The target is a bacterial DUF6998 domain-containing protein.

Target sequence: MKFRLPPHVQELVAARNKLKDHFAAYDLRFTFDGNLVGDLGEAVAADLFGLRLTGRSNEGIDGYAPDDRSVQVKASGTRRGPAFRPVETKADHLIVLHLDYEACEGEVIYNGPEGRVVSELLPESWTGQHTVNLRGLLKLNDGVADEDRLPMIGSNQ

Starting minibinder sequence: SKKARKRLVDEIADEATSAFLKYLDEQALEAIAALRAAAKSGLITAKEAEKKLDKVIDELDQKEAEFMAWIEKWAKANQ

Co-folded model of the target and the binder:
Amino acid sequence: MKFRLPPHVQELVAARNKLKDHFAAYDLRFTFDGNLVGDLGEAVAADLFGLRLTGRSNEGIDGYAPDDRSVQVKASGTRRGPAFRPVETKADHLIVLHLDYEACEGEVIYNGPEGRVVSELLPESWTGQHTVNLRGLLKLNDGVADEDRLPMIGSNQ
Amino acid sequence: SKKARKRLVDEIADEATSAFLKYLDEQALEAIAALRAAAKSGLITAKEAEKKLDKVIDELDQKEAEFMAWIEKWAKANQ
């Protein structure tokens, strides 16, 4: 399911490109990553699904759905899937977004039970981080029953 | 102690994994930028760019799988 990002994302991309041009001699990427990407993902997911964000994540839980399911949000600006730490497997529900800043668009990659992703797409144990394949998430998402999804309540068209 | 050695080994593996995943993400972003530029300039079609990008992402995911297998063996051998 695809959606538009807020138009301010276009302004942010334009400003990043101006900085990149200003400092072109150094050939740096000025990549959108880190807390900005995470916060944008959480805010977009909250708008789409009506989440109550905790403001300060309990590891593995970013907010709560209107029906009180605990929710983790993962966002990726690349075509690679999200990474999970072992402590980030506790939420009832998982939202995975792909964000395309250049196109000012996003896509819901997964909207379903987190436990299913943990059991099917992650090993029984690991140290550090482990990436979940994006196509694997899409395939698993196709199998999620509608009653298990969070309903969309709003979106940026 | 055995516990202290395990914590050190786990910390090293975590740092190495984080660095490797960041490197893979940077490679993905570089491929995206290059393939979009090629499509915009007409060197390839948008569909060809998507197909090539899918192949690159698959290769990066495979490199991660190989790295994870290696780091797990390393961690077990050094605990």
């Amino acid at each position: 399911m695809k959606f538009r990002l807020p138009p301010h994302v276009q302004e942010l991309v334009a400003a990043r490109n101006k900085l990149k041009d200003h400092f072109a001699a150094y050939d740096l990427r000025f990549t959108f990553d880190g807390n900005l990407v995470g916060d944008l993902g959480e805010a977009v997911a909250a708008d789409l699904f009506g989440l109550r964000l905790t403001g300060r994540s309990n590891e593995g839980i970013d907010g709560y759905a209107p029906d009180d399911r605990s929710v983790q949000v993962k966002a990726s600006g690349t075509r690679r899937g999200p990474a999970f730490r072992p402590v980030e497997t506790k939420a009832d529900h998982l939202i995975v977004l792909h964000l395309d800043y250049e196109a000012c668009e996003g896509e819901v990659i997964y909207n379903g039970p987190e436990g299913r992703v943990v059991s099917e797409l992650l090993p029984e144990s690991w140290t550090g981080q482990h990436t979940v394949n994006l196509r694997g998430l899409l395939k698993l998402n196709d199998g999620v029953a509608d009653e298990d999804r969070l309903p969309m309540i709003g979106s940026n068209q | 102690s055995k516990k202290a050695r395990k914590r050190l080994v786990d910390e090293i593996a975590d740092e190495a994994t984080s660095a490797f995943l960041k490197y893979l993400d940077e490679q993905a972003l570089e491929a995206i930028a290059a393939l979009r530029a090629a499509a915009k300039s007409g060197l390839i079609t948008a569909k060809e760019a998507e197909k090539k990008l899918d192949k690159v992402i698959d290769e990066l995911d495979q490199k991660e799988a190989e790295f994870m297998a290696w780091i797990e063996k390393w961690a077990k051998a050094n605990q």

Every structure and every effect on binding described here was predicted by computation, not measured.

The first variant, T17N/L60D, underperformed the starting design by a wide margin in silico. The binder's T17, on helix 1, had only grazed target Q129, while L60, on helix 2, had rested against target R80. The variant could not be placed reliably on the target. Aspartate might seem a natural partner for arginine, but it cannot supply leucine's nonpolar surface, which may have been the problem. The starting design remained the incumbent.

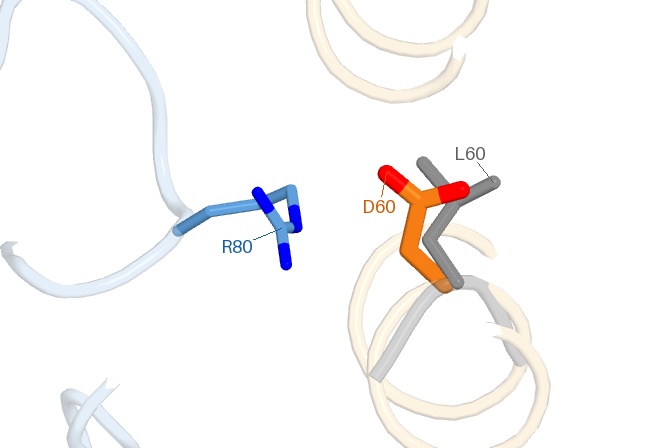
L60D near target R80, overlaid on the earlier pose, with the old side chain gray, the new one orange and target residues blue. These views use one predicted model apiece and draw its polar contacts as dashes; the description keeps to bonds found in a majority of the models.

E50A/D61R underperformed the incumbent. On binder helix 2, E50 had formed a salt bridge with target R79, and D61 had paired with target R80 while hydrogen bonding to N133. The binder now sat differently, with A50 making no lasting contact and R61 just reaching target L121, N133 and G136. Removing two acids and adding a positive charge probably suited this arginine-rich surface poorly.

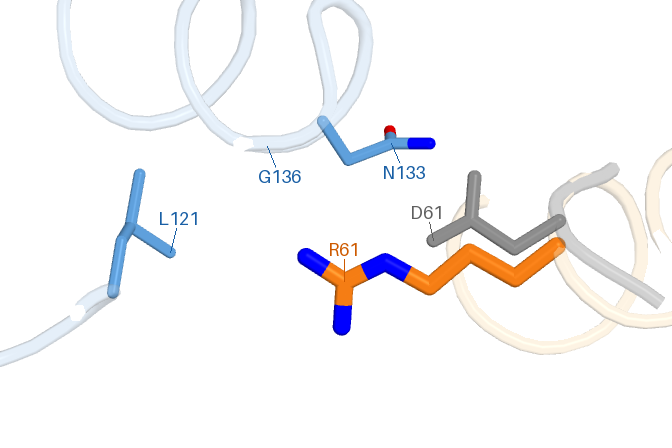
D61R with target L121, N133 and G136, the old binder overlaid on the new pose.

The single swap T17S outperformed the starting design in silico and became the incumbent. Where threonine had brushed target Q129, serine settled against it and hydrogen bonded to its backbone. Serine keeps the hydroxyl but lacks the methyl group, which may have let helix 1 approach this loop more closely. The binder's A13, D14 and E72 also gained contacts with target T127, Q129 and W126, respectively, although S18 lost its hydrogen bond to Q129.

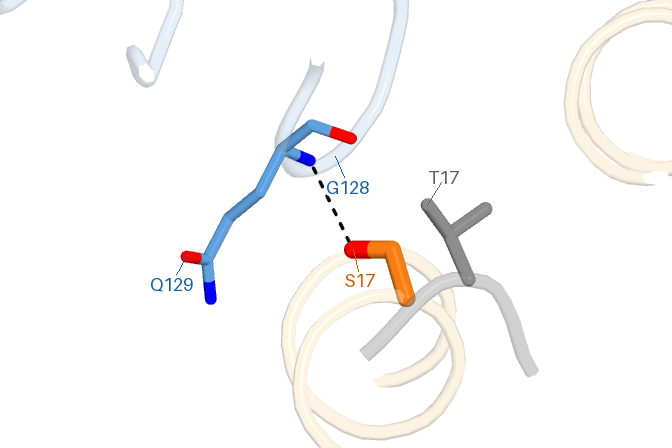
T17S beside target G128 and Q129.

Next came L21R/A69V, which outperformed the incumbent. On binder helix 1, L21 had leaned on target Q129; R21 instead lay against target A83 and hydrogen bonded to T131, despite the nearby positive charge of target R80. The binder's E64 and M68 gave up some contact with target T131 and H130. Position 69 on helix 2 had no steady target contact before or after, so arginine's reach and polar tip are the likelier explanation, though the swaps were not separated. Both were carried forward.

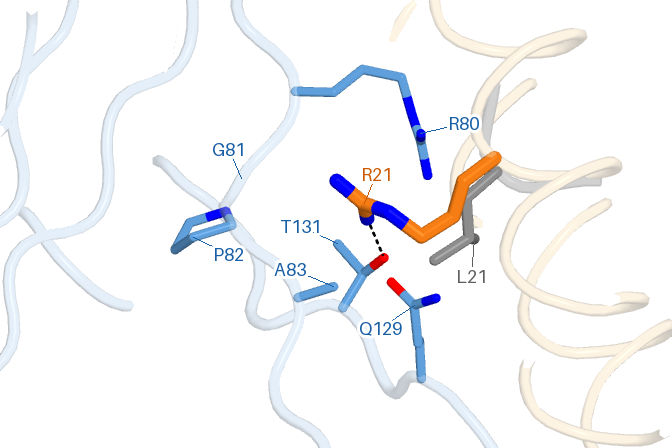
L21R among target R80, G81, P82, A83, Q129 and T131.

With D14S/D25Y, the design underperformed severely. Both acids on binder helix 1 had held target arginines: D14 paired with R85 and hydrogen bonded to Q129, while D25 paired with R80 and lay against T78. No dependable binding mode was predicted without them. Lost charge pairing is a plausible cause, perhaps compounded by the bulk of tyrosine.

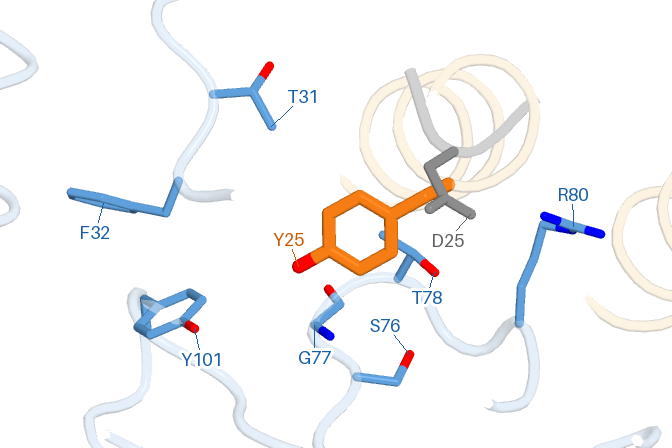
D25Y overlaid on the earlier pose, near target residues including G77, T78 and R80.

E64K also fell far short, underperforming the incumbent in silico. From binder helix 2, E64 had made a salt bridge with target R80 and a hydrogen bond with T131. The lysine variant had no convincing placement on the target, presumably because it put a positive charge where the target already presented one.

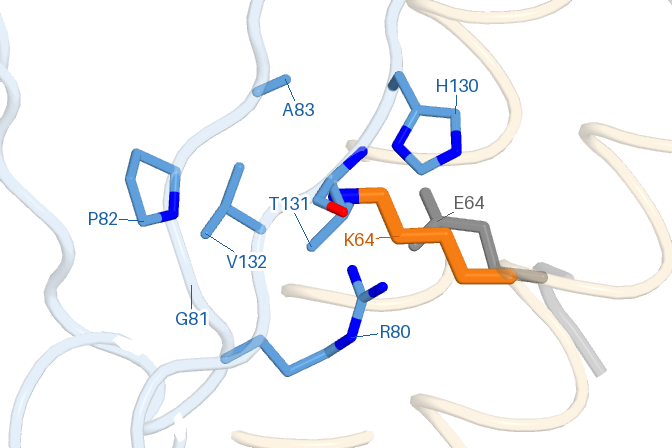
E64K overlaid on the earlier pose, with target R80, T131 and their neighbors.

S18G/E26W roughly matched the incumbent and was not kept. On binder helix 1, position 18 only skimmed target Q129, whether serine or glycine. W26 still lay against target R29, as E26 had, but could not form the salt bridge. Neither that charge pair nor the serine hydroxyl appeared essential.

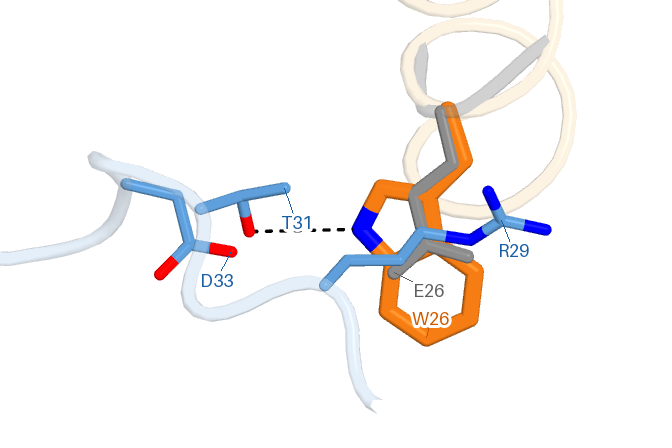
E26W beside target R29, T31 and D33.

The pair L24D/I71G underperformed heavily. L24 on binder helix 1 had pressed against target R80, whereas I71 on helix 2 had scarcely reached target T127. The variant yielded no trustworthy complex. Aspartate may have removed useful nonpolar packing around R80, and glycine, which favors a flexible backbone, may have weakened helix 2; either could account for the result.

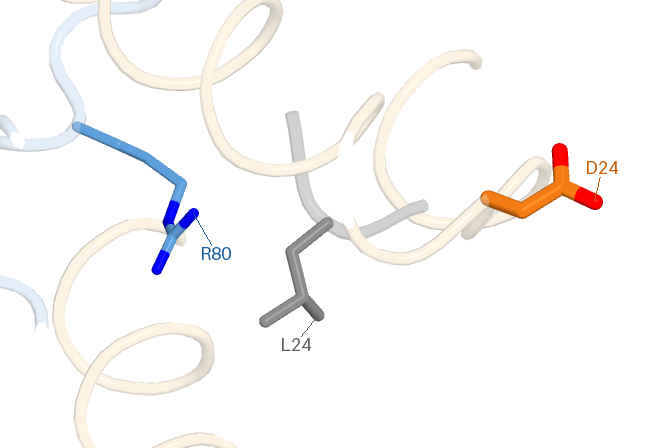
L24D next to target R80, overlaid on the earlier pose.

E64Q performed on a par with the incumbent, which stayed in place. Glutamine traded the salt bridge to target R80 and hydrogen bond to T131 for glancing contacts with R80, Q129 and T131, while the binder's R21 picked up packing against target P82. Set beside E64K, this suggested that position 64 could lose its negative charge but could not tolerate a reversal.

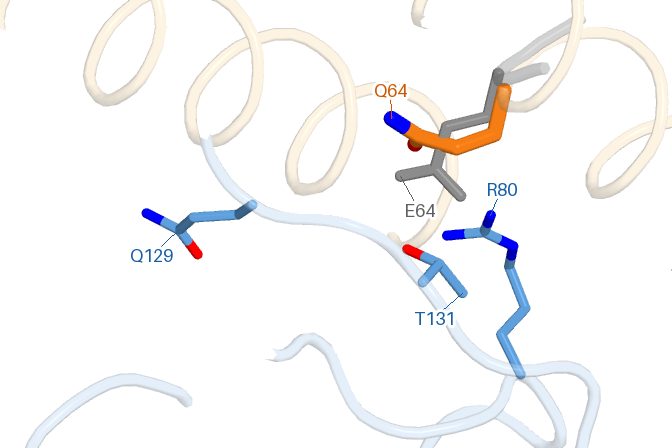
E64Q with target R80, Q129 and T131.

In silico, R21W/K22R underperformed by a large margin. The binder's W21 lay against target R79 and R80, abandoning arginine's contacts with A83 and T131. Its neighbor K22 had hardly touched target D33, and R22 now sat against the like-charged target R79. Binder D14 and S17 also lost some of their hold on target Q129, so the pair seemed to disturb a longer stretch of helix 1.

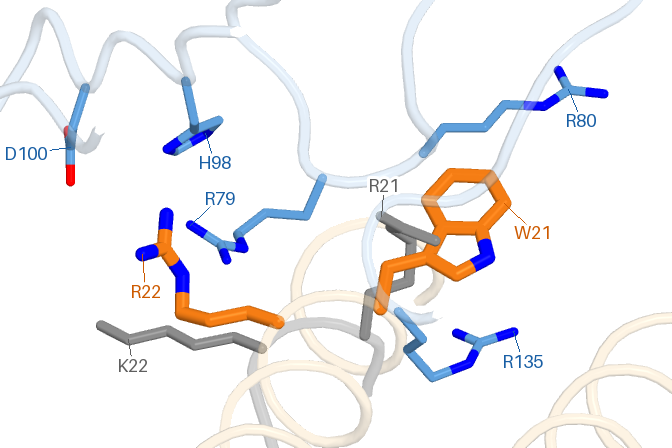
R21W/K22R with target R79, R80, H98, D100 and R135, the old binder overlaid on the new pose.

D58N greatly underperformed the incumbent. D58 on binder helix 2 had formed a salt bridge with target R135; asparagine kept no stable contact, and the binder adopted a different pose. Because the two side chains are almost the same size, the charge was probably what mattered. A similar change from acid to amide had been harmless at position 64, so salt bridges were not all equally dispensable.

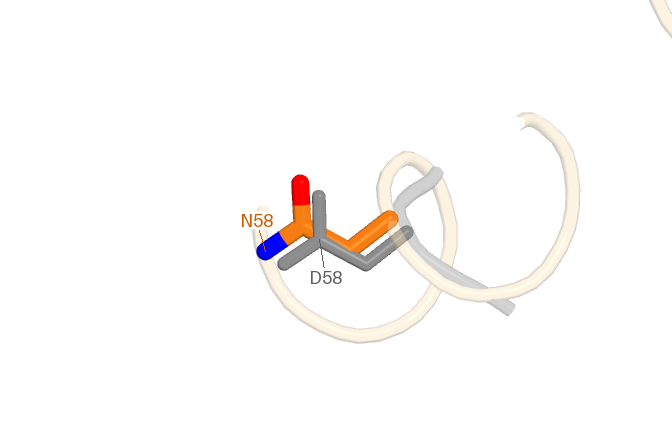
D58N, with the old binder overlaid on the new pose.

I57Q came out about level with the incumbent and was set aside. Isoleucine on binder helix 2 had lain against target R79 and R80. Glutamine stayed against R79 and hydrogen bonded to its backbone. Elsewhere, gains such as a hydrogen bond from binder S18 to target Q129 may have offset losses that included the salt bridge from binder D61 to target R80.

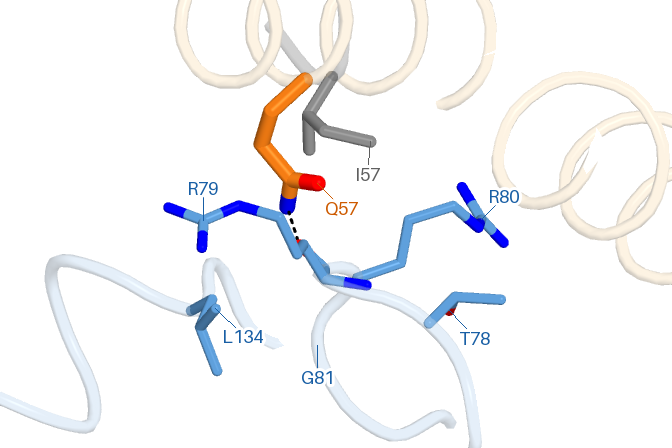
I57Q among target T78, R79, R80, G81 and L134.

On its own, L60T underperformed drastically in silico. The binder's leucine had packed against target R80, and with threonine the complex could not be modelled with confidence. Threonine is shorter, more polar and less favorable in a helix. Together with the earlier variant containing L60D, this pointed to a need for a sizable nonpolar side chain here.

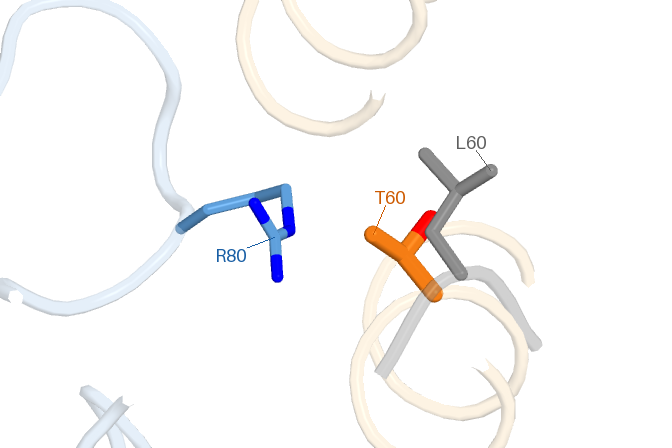
L60T beside target R80, overlaid on the earlier pose.

M68H made little difference, and the incumbent was retained. Methionine on binder helix 2 had lightly touched target T127 and Q129. Histidine rested against target H130, and binder E72 gained packing with target W126 and T127. The added contacts did not translate into a better predicted result.

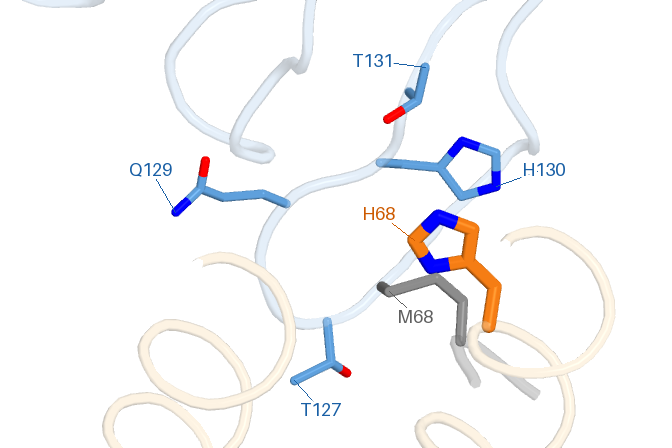
M68H with target T127, Q129, H130 and T131.

The variant carrying E72Q outperformed the incumbent and replaced it. Near the end of binder helix 2, glutamate had hydrogen bonded to both the backbone and side chain of target T127. Glutamine kept the backbone bond and lay against target W126. Binder D10 now hydrogen bonded to target T127, and M68 settled against target Q129 and H130. A neutral amide, able to donate as well as accept hydrogen bonds, may suit this largely uncharged loop better.

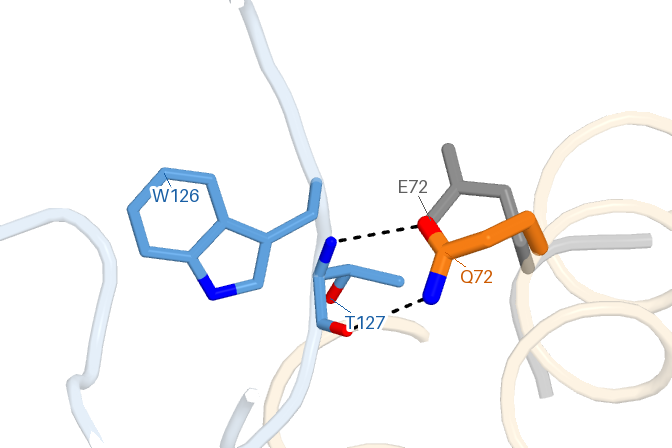
E72Q next to target W126 and T127.

S17T/R21L, which restored two starting residues, underperformed in silico. The binder's T17 still lay against target Q129 but lacked the backbone hydrogen bond. L21 touched target T131 without arginine's hydrogen bonds to G81 and T131 or its packing on A83. New contacts from binder D10 and D14 apparently did not compensate, consistent with a role for the polar contacts at positions 17 and 21.

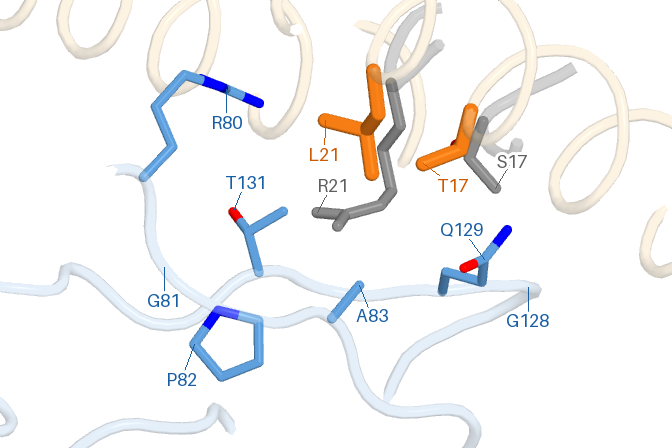
S17T/R21L among target residues including G81, A83, Q129 and T131.

L29S/D54Y was about even with the incumbent and was not adopted. On binder helix 1, L29 had covered target T31 and T78, whereas serine only grazed T78. On helix 2, tyrosine replaced D54's salt bridge to target R79 with a faint contact. Binder I32 and E50 also let go of R79, while R36 gained contact with target E102. This part of the interface seemed forgiving.

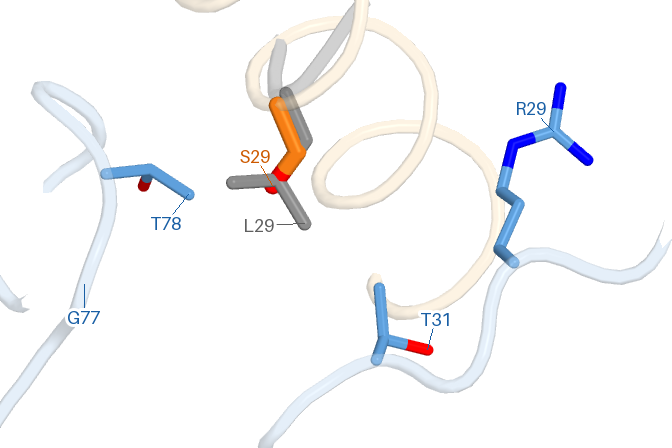
L29S near target R29, T31, G77 and T78.

R21K essentially tied with the incumbent, so arginine stayed. The binder's lysine preserved the hydrogen bond to the backbone of target G81 and the packing on A83, adding P82 but losing the bond to T131. Binder K22 also gained a salt bridge with target D33. A long, flexible hydrogen bond donor appeared sufficient at position 21.

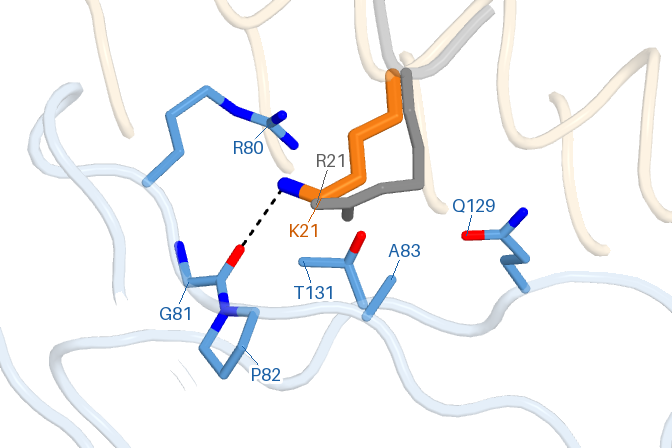
R21K with target R80, G81, P82, A83, Q129 and T131.

R21L/Q72E underperformed the incumbent by a wide margin in silico. Binder L21 lay against target Q129, giving up arginine's contacts with G81, A83 and T131. E72 retained packing on target W126 but bonded to the side chain of T127 instead of its backbone. Binder D10 and M68 lost contacts with target T127 and Q129, respectively. The loss of backbone hydrogen bonds on two target loops may explain the size of the drop.

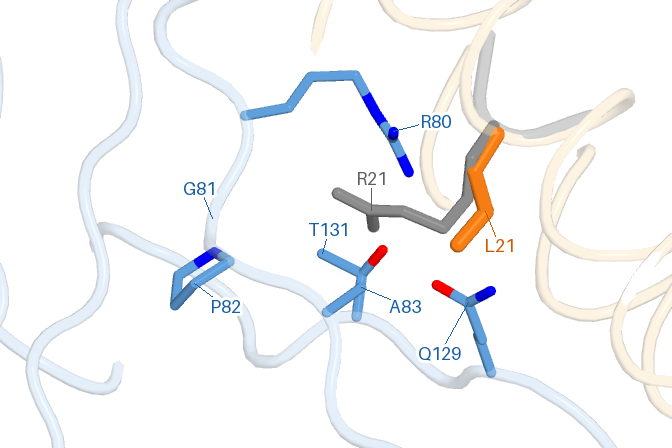
R21L amid target R80, G81, P82, A83, Q129 and T131.

The best design overall carried T17S/L21R/A69V/E72Q. It far outperformed the starting design in silico, and its interface was predicted with confidence.

Final minibinder sequence: SKKARKRLVDEIADEASSAFRKYLDEQALEAIAALRAAAKSGLITAKEAEKKLDKVIDELDQKEAEFMVWIQKWAKANQ

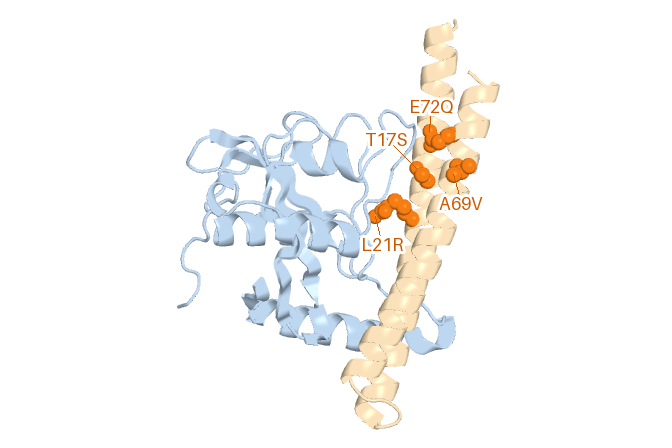
The final complex, with the target pale blue, the binder pale orange and the side chains that differ from the start as orange spheres.

The predictions favor a binder that meets this target's arginines with both acidic and nonpolar side chains. The clearest cases, each tested by a single swap, were an aspartate at binder position 58 facing target R135 and a leucine at 60 against target R80. Paired swaps also supported keeping binder L24 against R80 and the acids D14, D25, E50 and D61 opposite target R85, R80 and R79, although their individual shares remained unresolved.

Along the target's loops, the predictions favor side chains that can hydrogen bond to the backbone: a small serine at binder position 17 for target Q129, arginine or lysine at 21 for target G81, and glutamine at 72 for target T127. Binder positions 18, 26, 29, 54, 57 and 68 tolerated the swaps tried, and 64 accepted a neutral amide. The changes to avoid are a positive charge at 64, loss of the charge at 58 and a short polar residue at 60. On the less direct evidence of paired swaps, the same caution extends to arginine at 61, aspartate at 24, glycine at 71, and leucine or tryptophan at 21.